# Reading an antibody interface on FliS, swap by swap

Let's begin with an arginine. It sits on a helix of the bacterial flagellar protein FliS, a positive charge beside a hydrophobic patch and a run of acidic residues. That is the surface our antibody Fv faces.

Here is the target: MSQTYYEENPAELDRWLRRCDEVLALLDCALRGCHTRSHPVVQESLRESMQCLELASEDIAGRVLGILDFCITESEQGRFDEAAEALADLKESWTEAIASIRRDRNRAANFN

And here is the starting design: VH: EVQLVESGGGLVQPGGSLRLSCAASGYNIYLLDMNWVRQAPGKGLEWMGWINTLFEVMIYADSVKGRFTFSLDTSKSTAYLQMNSLRAEDTAVYYCARGRGKYGFDYWGQGTLVTVSS VL: DIQMTQSPSSLSASVGDRVTITCKASQNIYSYLAWYQQKPGKAPKALIYSASNLQSGVPYRFSGSGSGTDFTLTISSLQPEDFATYYCQQLNSFPRTFGQGTKVEIK

The two are predicted to dock like this:
Amino acid sequence: MSQTYYEENPAELDRWLRRCDEVLALLDCALRGCHTRSHPVVQESLRESMQCLELASEDIAGRVLGILDFCITESEQGRFDEAAEALADLKESWTEAIASIRRDRNRAANFN
Amino acid sequence: EVQLVESGGGLVQPGGSLRLSCAASGYNIYLLDMNWVRQAPGKGLEWMGWINTLFEVMIYADSVKGRFTFSLDTSKSTAYLQMNSLRAEDTAVYYCARGRGKYGFDYWGQGTLVTVSS
Amino acid sequence: DIQMTQSPSSLSASVGDRVTITCKASQNIYSYLAWYQQKPGKAPKALIYSASNLQSGVPYRFSGSGSGTDFTLTISSLQPEDFATYYCQQLNSFPRTFGQGTKVEIK
């Protein structure tokens, strides 16, 4: 199962990649909230990231939302290190996935 | 606690097909990537590919691209490796390994042997 | 593709010796390097991540150093259970290439 988001037209792929960058920036804000031990910062950042999400499938949306909800819950319970670990893993996984999608798009553009 | 178990290895003729499974337990399979690594008898480790379990994005090593396909069944916490058009040089122990992005593979399965021979 | 070259390819040493294994990347990989230990008939085991960080449960006699292209795994006082083959792996880019391995034999 490959990258379903970028099989649409190039303008839609570019817009989606920009949305991903916005989400990743909000994950960084949430990570800073974990380091400062601020549940309100974590919750606000992650709830805003949920509003930025554009996901092609219900399965992917459920995975991402489940992870974000876990991080909000952990930070509410004072377990900021656990929330930070999950957020860092999510950010790294997301970053590597979109980097791969960008690389494939750049190769296709160079051939055309 | 974290455990990866490969299965499905065996003897197969050149040109044949085989499907391997990697059953994961002890963690949420969505959070961390999955990698396939193989080791021919008496040889070193060869990275074969990567599954981003979050978005189901796959990257294949050139040596297997077009012949091997990764898939994921998250309801069973299992990754699959479909191998087609098998060649003698595909004979190896096949491992799955959990990855943490750029920080390496922290848990490995025990491996399953695939022998491609007439 | 980034090539990873380990040296030596094999070595023999006595219990208590200091052992050094090197790994050279064909391109800058910053600190995105891991080390693994593999004993005969077993799966690899993670030792070091990010060039110098010890994996949980790994004895302190193991250490890693380096950045950029030149990396070193050191065993400060070799023990009988350290007989194994050691692999480095770069994780800066895809493919996630391994070194060719270094076999450590105990006299």

HC and LC mark the antibody's heavy and light chains, each numbered sequentially; residues without those labels belong to FliS. The structures are modelled, so take every effect on binding as a prediction. We compare each variant with the template, meaning the best design so far.

## HC F55H

HC F55, in CDR-H2, rests against I60, W94 and A97. With histidine there, the variant ranks far worse and has no reliable pose. A smaller, polar ring probably suits this greasy patch poorly.

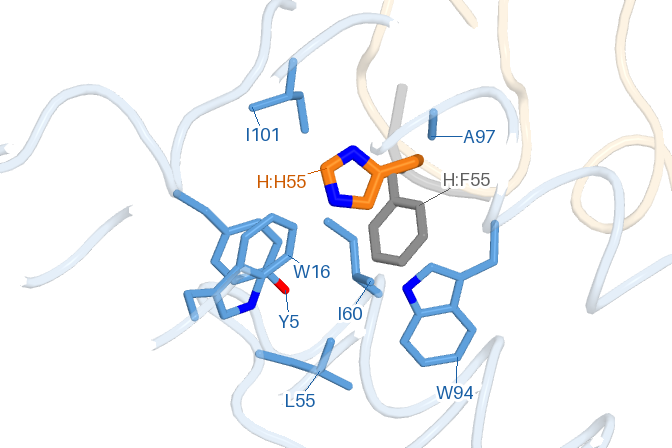
HC F55H laid onto the template's pose near I60, W94 and A97, with the old side chain gray, the new one orange and target residues blue. Throughout, dashed lines are the polar contacts of just the one model drawn; the text goes by what most predictions agree on, which may be fewer bonds.

## HC R100Y

In CDR-H3, HC R100 forms salt bridges with E85 and D89. Swap in tyrosine, and predicted affinity is far lower. The model cannot settle on a pose, plausibly because a neutral ring cannot replace the charge pairing.

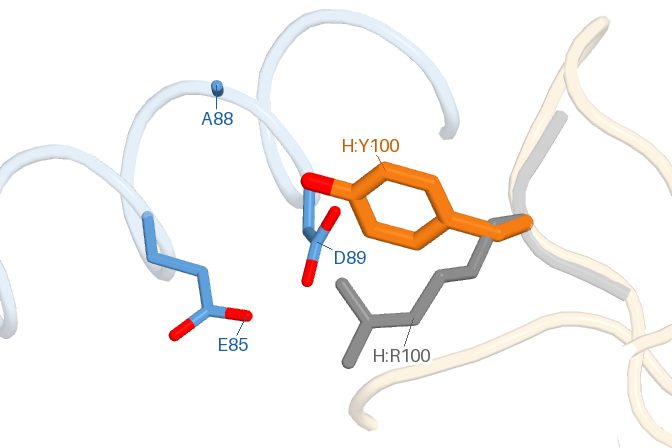
HC R100Y laid onto the template's pose beside E85 and D89.

## HC L31Y

Now to CDR-H1, where HC L31 touches I67. Tyrosine makes the modelled interaction much weaker, leaving the placement uncertain. Perhaps the ring is too bulky for the space.

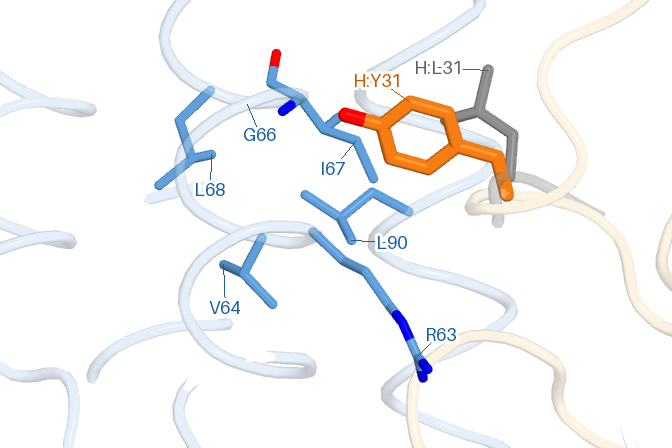
HC L31Y laid onto the template's pose near V64, I67 and L90.

## HC V57T

HC V57 leans on I101, and threonine has nearly the same shape. The variant ranks far worse, without a dependable pose. Trading a methyl for a hydroxyl likely puts a polar group where FliS offers hydrophobic contact.

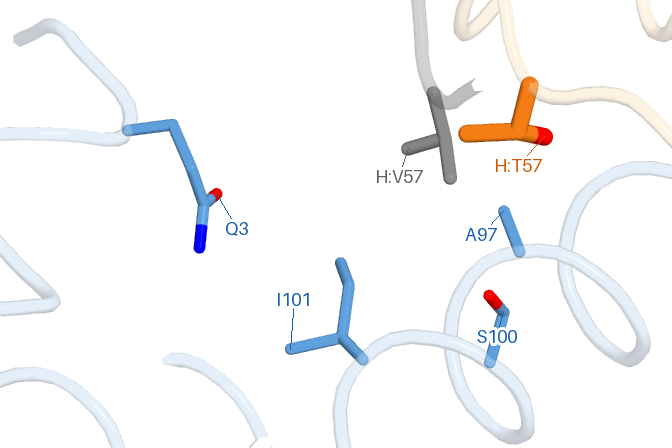
HC V57T with A97, S100 and I101.

## HC Y30F

HC Y30 lies against our arginine, R63, and phenylalanine removes only its hydroxyl. Predicted affinity is much higher, so this becomes the template. The ring stays on R63, while neighbouring HC L31 gains A86, D89 and L90. Losing the hydroxyl may let the loop sit more snugly.

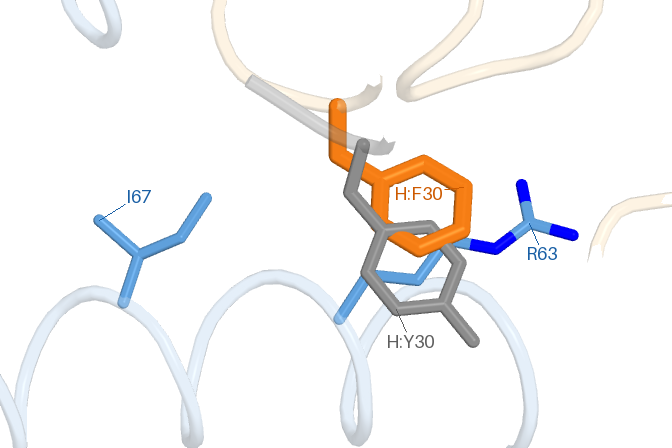
HC Y30F with R63 and I67.

## HC G101R

HC G101 only grazes E92 and E96. What about arginine beside those acids? It ranks far worse. The new side chain touches E96 without a salt bridge, HC L31 loses A86 and L90, and HC L32 loses D89. I suspect this long side chain shifts the fit.

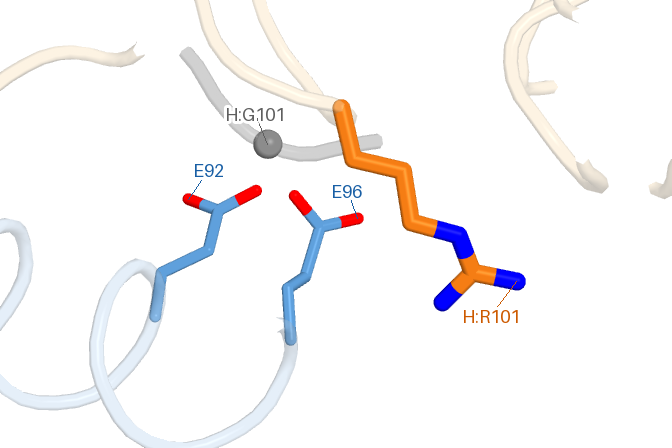
HC G101R with E92 and E96.

## HC F55V

Back to HC F55, which in this template touches W16 as well as I60, W94 and A97. With valine, the modelled interaction gets far weaker and no trustworthy pose emerges. Hydrophobicity alone seems insufficient; valine probably lacks the reach.

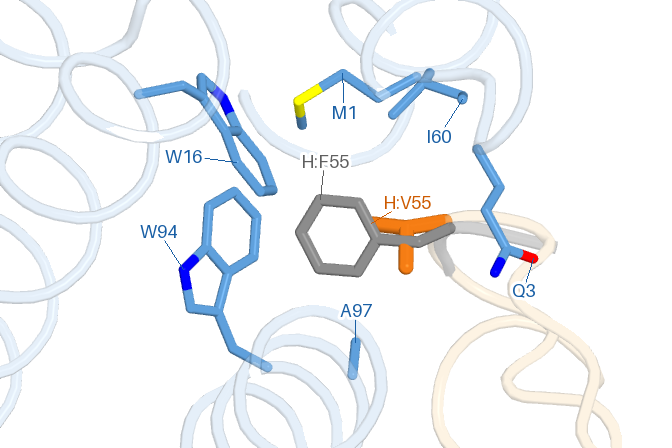
HC F55V with W16, I60, W94 and A97.

## HC G101A

Alanine adds a methyl to HC G101, at the fringe of E92 and E96. Predicted affinity hardly moves, and we keep glycine. The methyl meets E92, but HC K102 loses its backbone hydrogen bond to that residue, so the changes may cancel.

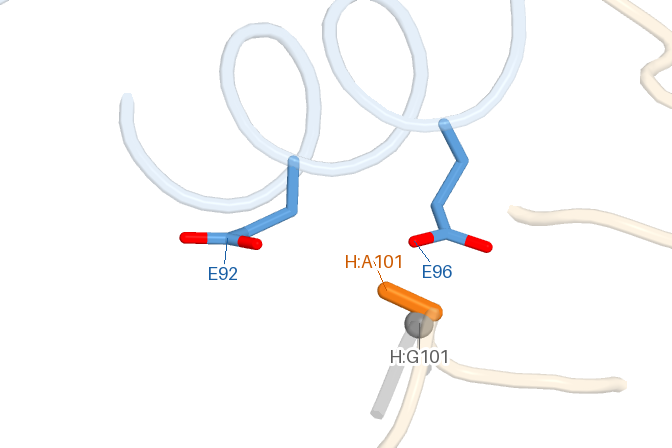
HC G101A with E92 and E96.

## LC R96L

Over in CDR-L3, LC R96 makes a salt bridge with the target's E96. The leucine variant ranks worse. Leucine finds no lasting contact, and HC L31 loses D89. HC D33 gains a hydrogen bond to S93, apparently too little to repay the missing charge pair.

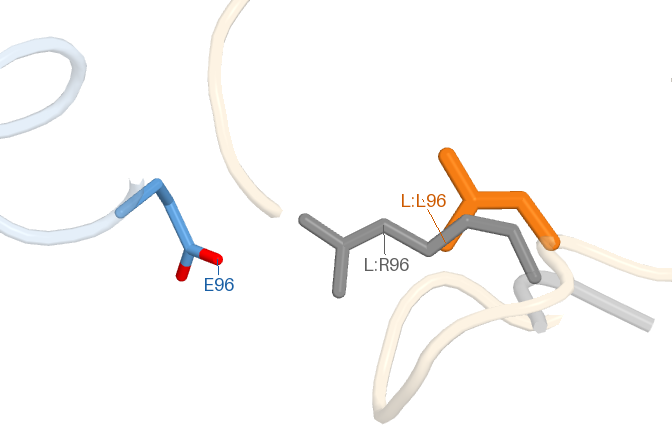
LC R96L with E96.

## HC F30I

Next, isoleucine replaces the HC F30 ring that lies on R63. Predicted affinity is far lower. Isoleucine touches both R63 and I67, yet HC L31 loses A86, D89 and L90. Notice that those contacts are missing with tyrosine too, suggesting that a plain, flat ring seats this loop best.

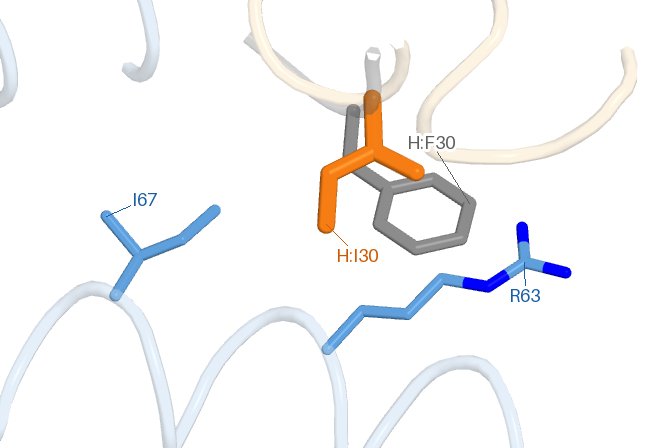
HC F30I with R63 and I67.

## HC F55T

Here threonine takes over from HC F55, among W16, I60, W94 and A97. It ranks far worse, with no convincing pose. Alongside histidine and valine, this points to a need for both size and hydrophobicity.

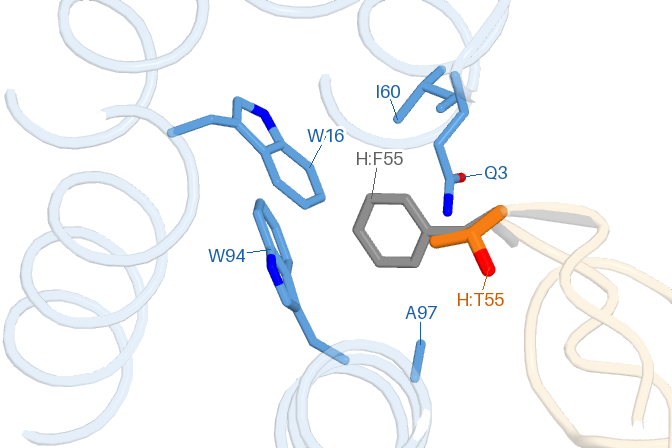
HC F55T laid onto the template's pose near W16, I60, W94 and A97.

## HC G101H

We return to HC G101, just brushing E92 and E96, and try histidine. The ranking is essentially unchanged, so glycine stays. Histidine hydrogen-bonds to D89 and E96 and touches E92 and S93. However, HC L32 loses D89, HC K102 loses its bond to E92, and HC D33 comes near the like-charged E96. Gains and losses appear to balance.

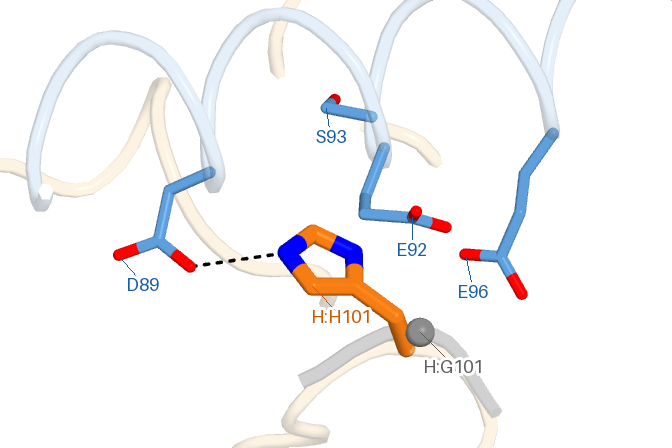
HC G101H with D89, E92, S93 and E96.

## HC E56D

HC E56 lies along R63 and forms a salt bridge with it. Aspartate is one carbon shorter. The modelled interaction gets stronger, and we have a new template. The bridge survives, while in CDR-H3, HC K102 gains a salt bridge with E96 and HC Y103 meets E92. The shorter link may adjust how the whole antibody sits.

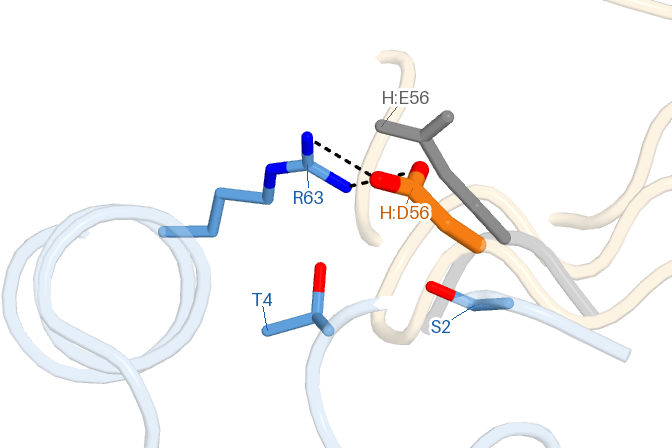
HC E56D with S2, T4 and R63.

## HC T53L

HC T53 hydrogen-bonds to R63 through its backbone. With leucine, predicted affinity is lower. That bond remains, but HC L54 next door loses W94. Threonine may help shape the loop, though the contacts cannot establish that.

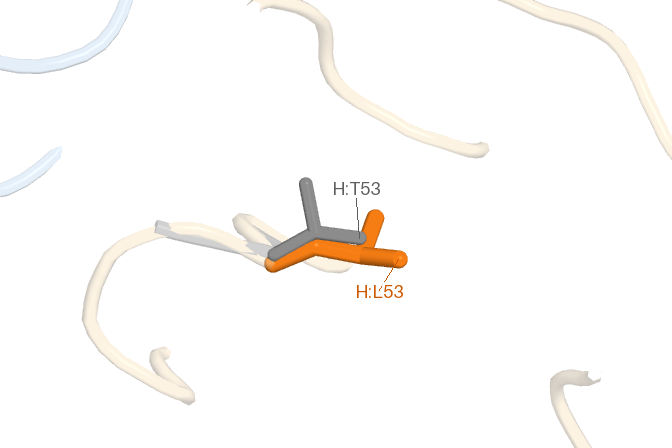
HC T53L, with no target residue close enough to be drawn.

## LC N92Y

LC N92 has no persistent contact with FliS. Tyrosine ranks about the same and is not carried forward. It makes no lasting contact either, so this position probably lies outside the interface.

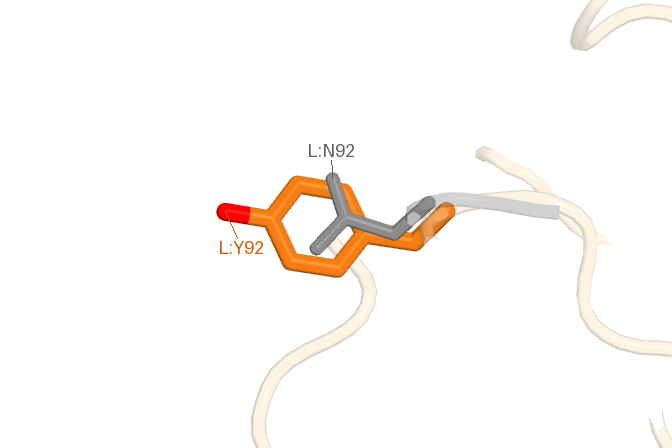
LC N92Y, with no target residue near enough to be drawn.

## HC D56N

HC D56 pairs with R63; asparagine keeps its size and removes its charge. The modelled interaction gets much weaker. The salt bridge disappears, as do the HC T53 bond to R63 and the HC K102 contacts with E96. Since both glutamate and aspartate make the bridge, negative charge looks like the requirement.

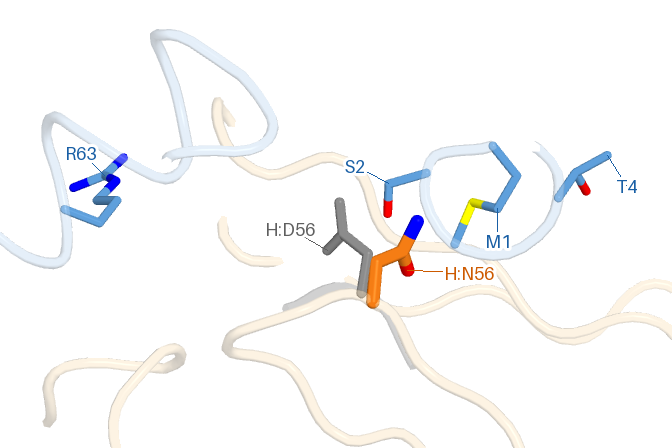
HC D56N with S2, T4 and R63.

## The resulting design

The best design carries HC Y30F and HC E56D. It ranks far better than the start, and its predicted interface is confident.

Here is its sequence: VH: EVQLVESGGGLVQPGGSLRLSCAASGYNIFLLDMNWVRQAPGKGLEWMGWINTLFDVMIYADSVKGRFTFSLDTSKSTAYLQMNSLRAEDTAVYYCARGRGKYGFDYWGQGTLVTVSS VL: DIQMTQSPSSLSASVGDRVTITCKASQNIYSYLAWYQQKPGKAPKALIYSASNLQSGVPYRFSGSGSGTDFTLTISSLQPEDFATYYCQQLNSFPRTFGQGTKVEIK

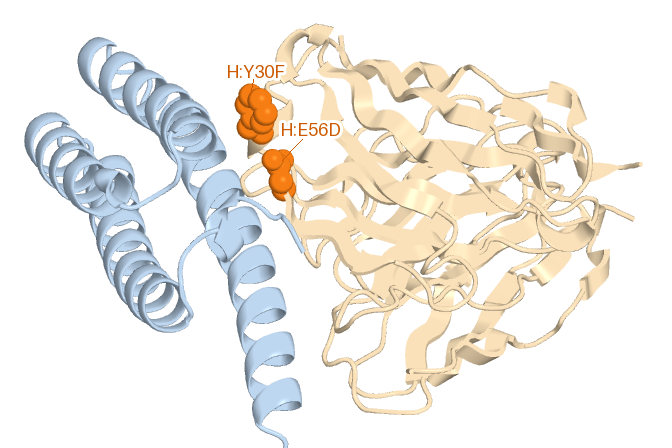
The whole final complex, with FliS pale blue, the antibody pale orange and the side chains that differ from the start as orange spheres.

## What FliS wants from a binder

Around R63, the predictions favor a plain aromatic ring at HC 30 and an acid at HC 56, preferably aspartate. They also favor keeping threonine at HC 53, whose backbone bonds to R63.

On the hydrophobic surface, they favor phenylalanine at HC 55 against I60, W94 and A97, leucine at HC 31 against I67 and L90, and valine at HC 57. HC W50, HC N52 and HC L54 add contacts but go untested.

For the acidic stretch, they favor positive partners: HC R100 for D89, and LC R96 and HC K102 for E96. HC 101 accepts glycine, alanine or histidine, but arginine there fares poorly.

So the predictions argue against shrinking HC F55, making hydrophobic contacts polar, putting tyrosine at HC 31 or neutralizing salt bridges. Both gains come from removing very little, and both bring new contacts beyond the residue swapped.